An aspartate on an acidic strand marks the binding site of the target, Immunity protein 22 of a Bacillales polymorphic toxin system. The starting antibody Fv hydrogen-bonds to both its side chain and its backbone. All structures and outcomes here are computed, and none has been measured.

Target: MAIYYFLFEAIPHEDNPERKEYSGAFVNCWVNSSDVNFALKSATSYVNDQGWEIIDVDEQNIVNRERYEEDDELEESLDCFDQAVNLGISAIFYTWPYDD

Starting Fv: VH: QVQLQQSDAELVKPGASVKISCKASGYDFTIFSMHWVKQKPEQGLEWIGYISFSFGEAKYNEKFKGKATLTADKSSSTAYMQLNSLTSEDSAVYFCKMGYLSYWGQGTTLTVSS VL: DIVMTQSQKFMSTSLGNRVSVTCKASQNVDDFLAWFQQKPGQSPKTLIYSATIRNSGVPDRFTGSGSGTDFTLTINNVQSEDLAEYFCQQFNDSTRTFGGGTKLEIK

A model of the two together, with the target as the first chain:
Amino acid sequence: MAIYYFLFEAIPHEDNPERKEYSGAFVNCWVNSSDVNFALKSATSYVNDQGWEIIDVDEQNIVNRERYEEDDELEESLDCFDQAVNLGISAIFYTWPYDD
Amino acid sequence: QVQLQQSDAELVKPGASVKISCKASGYDFTIFSMHWVKQKPEQGLEWIGYISFSFGEAKYNEKFKGKATLTADKSSSTAYMQLNSLTSEDSAVYFCKMGYLSYWGQGTTLTVSS
Amino acid sequence: DIVMTQSQKFMSTSLGNRVSVTCKASQNVDDFLAWFQQKPGQSPKTLIYSATIRNSGVPDRFTGSGSGTDFTLTINNVQSEDLAEYFCQQFNDSTRTFGGGTKLEIK
Repeated sequence: MAIYYFLFEAIPHEDNPERKEYSGAFVNCWVNSSDVNFALKSATSYVNDQGWEIIDVDEQNIVNRERYEEDDELEESLDCFDQAVNLGISAIFYTWPYDD
Repeated sequence: QVQLQQSDAELVKPGASVKISCKASGYDFTIFSMHWVKQKPEQGLEWIGYISFSFGEAKYNEKFKGKATLTADKSSSTAYMQLNSLTSEDSAVYFCKMGYLSYWGQGTTLTVSS
Repeated sequence: DIVMTQSQKFMSTSLGNRVSVTCKASQNVDDFLAWFQQKPGQSPKTLIYSATIRNSGVPDRFTGSGSGTDFTLTINNVQSEDLAEYFCQQFNDSTRTFGGGTKLEIK
């Protein structure tokens, strides 16, 4: 078992209410899995269930807790890492508005 | 608007090194990665790797390990690719690419000639 | 690495025709596939992402289809500005790979 980290680029589904304000998001996703393919499928399903369509897999790595422990700017990411260890999956969405 | 501005074309001799820059502007997208792609004339595209602004860590296509070194300066929103021990096989156009809606830099032409 | 194969390197057609550019992945990439257009002397532009979704500003005569290992970019009512090279790219992981490209010529 390992913690897989994915950074996705995503757009809101047509029926997602957030499409009124946001044109896209980067989604940080941590998945506890024995296999990268299962991890990616789990992460993809999780993001799709939130009403977002993945259009790019920007980063993919196996990560450990030490990567997050020495940087106060990574406190939220560390919490999500620990949540994935305990509950199987976690994510952080960074959304942005439409260009004018 | 997001724009990726690459440094100017380079003409260099075999054995030298070169450092190509890619500056992002528009929004502050330094929370994600900058990818680099090589395109040789009349040939396909090859993915070189990425540099994560968030973690300061690079991931490389195995083919380019030792050839390319990817770095970033988060404060200036600028990514760099250094190519070492240049040969004629390194002559190509090199693109940076930022993942949001697939923004591409304009390309930097590298010519390695004796 | 996931090998992306575009079996036709060159295609030639006439204005108004329909053409199909194919792309085959060496293993399942689900719908994590993009299509790019590159006109001579220009950077690539994204036409289609997630196999079927048109990028903003892309005419509806461009259509992506397929999933898994077999993908098609279809151009209906070909216009003169469609003179370009077209390639697929998989992004099922961060180790992206590109097809070899298909050059479209217009008679």

HC and LC denote the binder's heavy and light chains, each numbered sequentially; residues without either label belong to the target. That aspartate is Asp58. Each candidate is made from, and compared with, the incumbent, the best design so far.

## HC position 55

The prediction is that HC p.Phe55Lys greatly weakens binding. In the incumbent, this CDR-H2 ring rests against Tyr5, Arg67, Tyr68 and Leu74. The candidate has no reliable pose, but lysine would plausibly lose that broad packing and bring positive charge near Arg67.

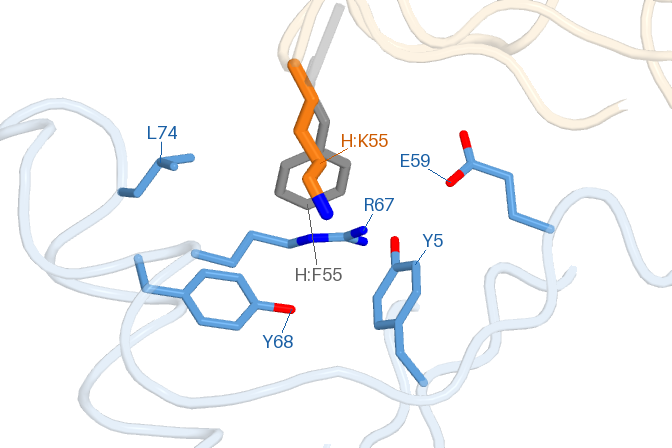
HC p.Phe55Lys overlaid on the incumbent's pose near Tyr5, Arg67, Tyr68 and Leu74, with the old side chain gray, the new orange and target residues blue. Each close-up shows one of several predicted models, with close polar atoms joined by dashes; the text counts only contacts that most of the models share.

## HC position 50 and LC position 93

Carrying HC p.Tyr50Ser and LC p.Asp93Asn, the binder is expected to roughly match the incumbent. The CDR-H2 tyrosine packs against Glu59 and hydrogen-bonds to Asn61, whereas serine makes no lasting contact. HC Lys59 picks up Asn61, perhaps compensating, although HC Ser52 loses its bond to Glu59. LC position 93 only grazes Gln60 either way. Neither mutation is kept.

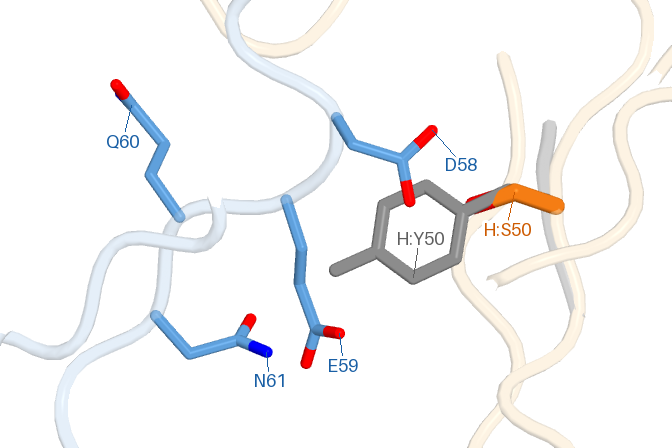
HC p.Tyr50Ser beside Asp58, Glu59, Gln60 and Asn61.

## HC position 99

HC p.Gly99Asp likely makes a far poorer binder. This CDR-H3 glycine lies just within reach of Glu9, Asp56 and Asp58. No dependable pose emerges, probably because the added carboxylate is both crowded and repelled among these acids.

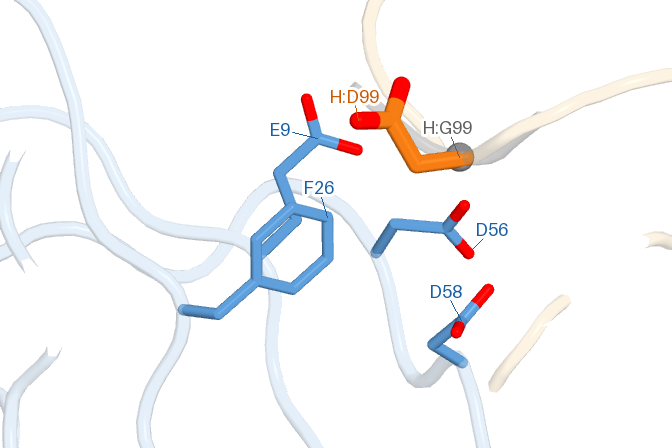
HC p.Gly99Asp overlaid on the incumbent's pose near Glu9, Asp56 and Asp58.

## HC position 35

HC p.His35Arg is predicted to weaken binding. The CDR-H1 histidine packs against Asp58 and hydrogen-bonds to its side chain and backbone. Arginine offers a complementary charge, yet the candidate's pose is uncertain. Its longer side chain may be unable to reproduce that close fit.

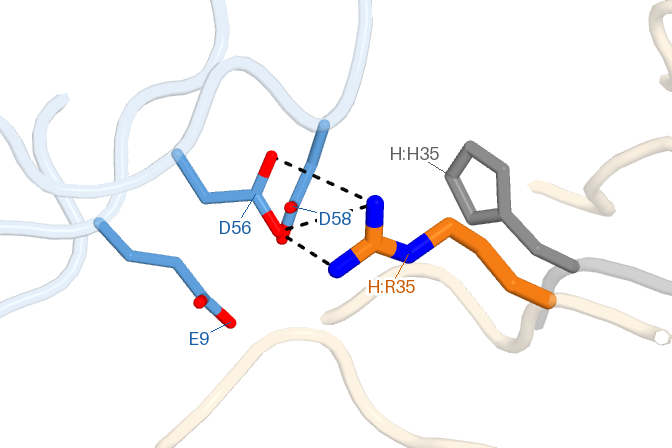
HC p.His35Arg near Glu9, Asp56 and Asp58.

## HC position 32 and LC position 93

With HC p.Phe32Tyr and LC p.Asp93Glu, the modelled interaction is about as strong as the incumbent's. Either CDR-H1 ring packs on Phe26, and the added hydroxyl finds no target partner. The LC glutamate loses a marginal contact with Gln60, while HC Tyr100 slips off Phe26 and LC Ile53 off Glu53. The incumbent stays.

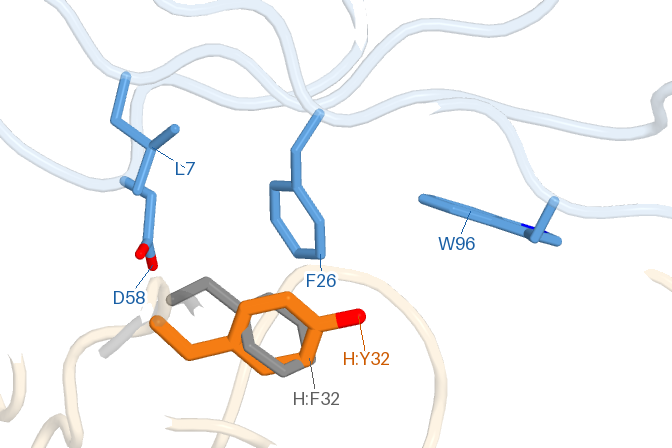
HC p.Phe32Tyr near Leu7, Phe26, Asp58 and Trp96.

## HC position 52

HC p.Ser52Ile gives what is likely a much poorer binder. The CDR-H2 serine hydrogen-bonds to Glu59, and its replacement yields no trustworthy pose. A branched, nonpolar side chain presumably fits badly in this polar spot.

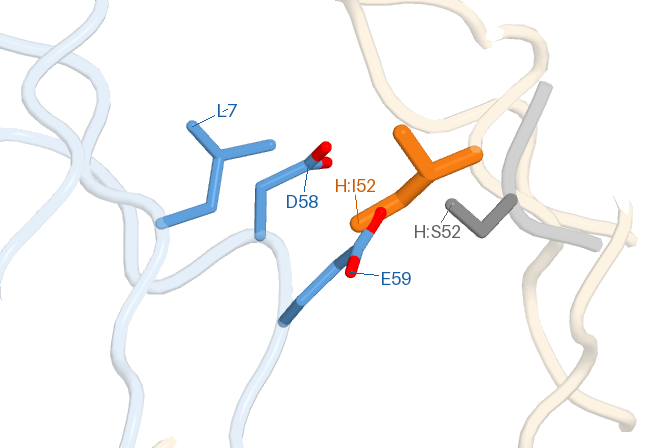
HC p.Ser52Ile overlaid on the incumbent's pose near Leu7, Asp58 and Glu59.

## LC position 91

LC p.Phe91Met is expected to weaken binding sharply. The CDR-L3 phenylalanine lies against Ile55 and Asp56 on the acidic strand. Methionine is also hydrophobic, but its flexible chain may support this surface less well; without a reliable pose, the cause remains open.

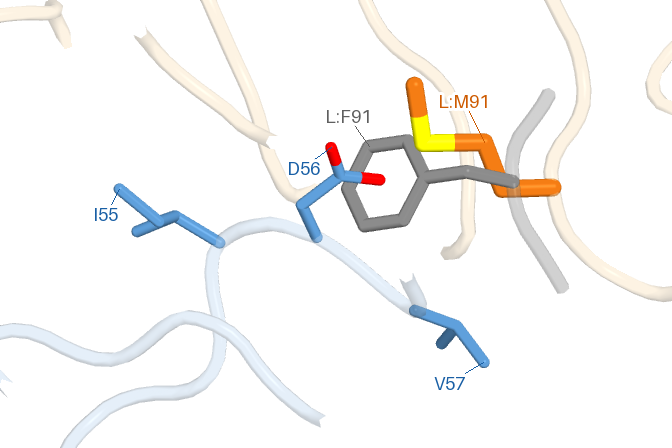
LC p.Phe91Met overlaid on the incumbent's pose near Ile55, Asp56 and Val57.

## HC position 32

Carrying HC p.Phe32Ser, the binder forms a stronger predicted interaction and becomes the incumbent. Serine still touches Phe26, while HC Tyr100 loses its contact there. The contacts do not explain the gain, though the phenylalanine and tyrosine rings both appear dispensable.

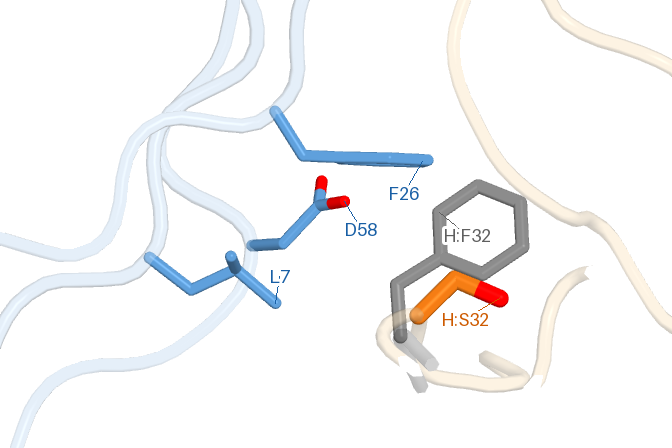
HC p.Phe32Ser near Leu7, Phe26 and Asp58.

## HC position 101 and LC position 91

HC p.Leu101Arg with LC p.Phe91Ile likely makes a better binder, and both are carried forward. The CDR-H3 leucine has no persistent target contact. Arginine forms a salt bridge with Asp99, which HC Tyr103 releases, and its backbone takes over the hydrogen bond to Glu9 from HC Tyr100. That tyrosine returns to Phe26.

The LC isoleucine packs on Asp56, where phenylalanine also reaches Ile55 and Val57. Its stiffer, branched shape may fit where methionine does not, but neither mutation can be credited alone.

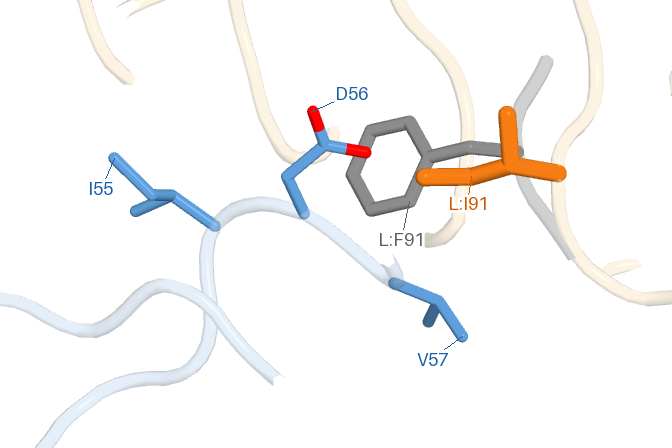
LC p.Phe91Ile beside Ile55, Asp56 and Val57.

## LC position 49

The calculation suggests that LC p.Tyr49Val weakens binding. Both residues at this framework position pack on Ile55. With valine, HC Tyr100 gains contacts with Glu9, but HC Lys97 loses its salt bridge to Asp56. The larger ring may help hold the two chains in position along the strand, and it is retained.

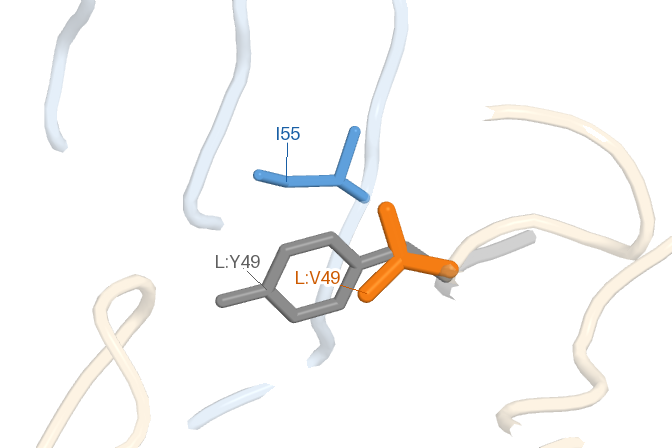
LC p.Tyr49Val against Ile55.

## LC position 92

With LC p.Asn92His, the binder is predicted to hold the target more tightly than the incumbent does. The CDR-L3 asparagine only brushes Asn37 and Leu40. Histidine packs on Leu40, and its backbone hydrogen-bonds to Gln60. The ring probably covers the helix's hydrophobic side chain better than an amide can. This candidate takes over.

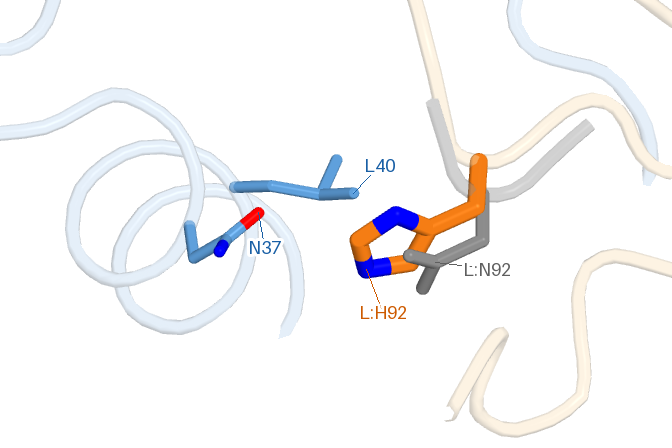
LC p.Asn92His near Asn37 and Leu40.

## LC positions 30 and 50

LC p.Asp30Gly with LC p.Ser50Leu is likely a poorer binder. Glycine removes a CDR-L1 salt bridge to Lys41. In CDR-L2, serine's hydrogen bond to the Ile54 backbone gives way to faint leucine contacts with Ile54 and Ile55. LC His92 and LC Ser94 also lose Gln60. Lost polar contacts plausibly account for the decline, though the mutations' shares cannot be separated.

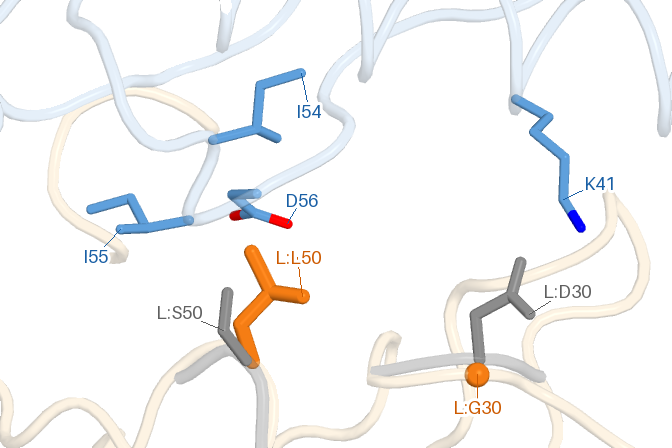
LC p.Ser50Leu and LC p.Asp30Gly near Lys41, Ile54, Ile55 and Asp56.

## HC position 52

HC p.Ser52Asp is expected to leave binding about unchanged. Aspartate trades the hydrogen bond to Glu59 for packing against it, despite their like charges, and HC Phe55 loses Tyr5. The contacts do not explain this tolerance, but the contrast with isoleucine suggests that a small polar residue matters more than the bond itself. Serine stays.

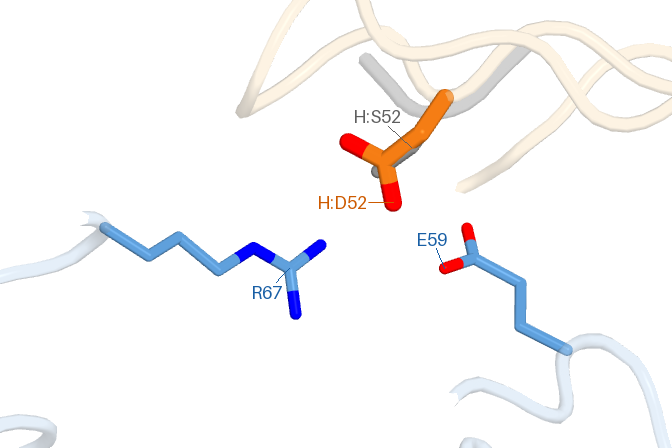
HC p.Ser52Asp near Glu59 and Arg67.

## HC position 54

Carrying HC p.Ser54Gln, the binder forms a stronger modelled interaction and replaces the incumbent. The CDR-H2 serine has no stable target contact, whereas glutamine hydrogen-bonds to Tyr5 and Asn28. Its extra length probably brings the amide within reach of the sheet. The salt bridge from LC Asp30 to Lys41 disappears, so that pairing seems inessential.

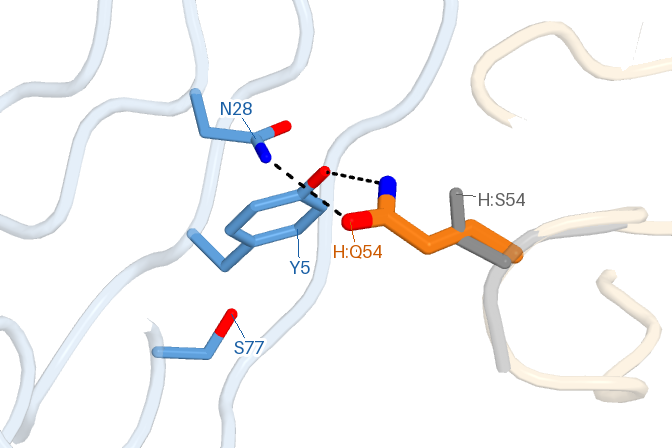
HC p.Ser54Gln near Tyr5, Asn28 and Ser77.

## HC position 100

HC p.Tyr100Thr likely yields a poorer binder. The CDR-H3 tyrosine packs against Phe26 and Trp96. Threonine keeps Phe26 and touches Glu9 and Asp58, but no longer reaches Trp96. Those contacts apparently cannot replace a ring spanning the aromatic patch.

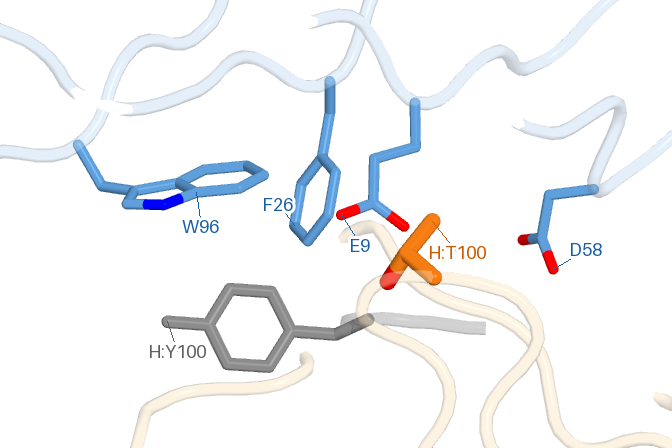
HC p.Tyr100Thr near Glu9, Phe26, Asp58 and Trp96.

## What the target asks of a binder

The best design combines HC p.Phe32Ser, p.Ser54Gln and p.Leu101Arg with LC p.Phe91Ile and p.Asn92His. It has a confidently modelled interface and is predicted to bind far better than the starting Fv.

Final Fv: VH: QVQLQQSDAELVKPGASVKISCKASGYDFTISSMHWVKQKPEQGLEWIGYISFQFGEAKYNEKFKGKATLTADKSSSTAYMQLNSLTSEDSAVYFCKMGYRSYWGQGTTLTVSS VL: DIVMTQSQKFMSTSLGNRVSVTCKASQNVDDFLAWFQQKPGQSPKTLIYSATIRNSGVPDRFTGSGSGTDFTLTINNVQSEDLAEYFCQQIHDSTRTFGGGTKLEIK

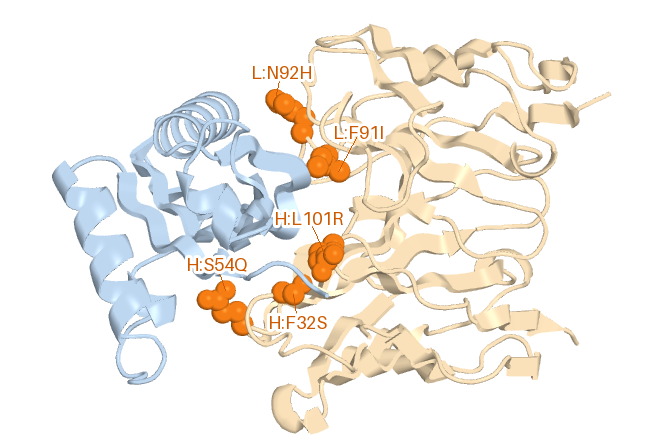
The final complex, with the target pale blue, the binder pale orange and side chains that differ from the start as orange spheres.

The predictions favor well-fitted polar partners along the acidic strand: HC Ser33 and His35 at Asp58, HC Lys97 and LC Arg96 at Asp56, and a small polar residue at HC 52 beside Glu59. They favor rings at HC 55 against Tyr68 and its neighbors, HC 100 over Phe26 and Trp96, LC 49 on Ile55, and LC 92 on Leu40. Serine suits HC 32, and a long amide at HC 54 reaches Tyr5 and Asn28. HC Arg101, facing Asp99, and LC Ile91 are supported only as a pair.

The changes to avoid are an acid at HC 99, isoleucine at HC 52, methionine at LC 91, and loss of the rings at HC 55, HC 100 or LC 49. Even on this acidic target, lysine at HC 55 and arginine at HC 35 are disfavored: positive charge appears useful only where the side chain also fits.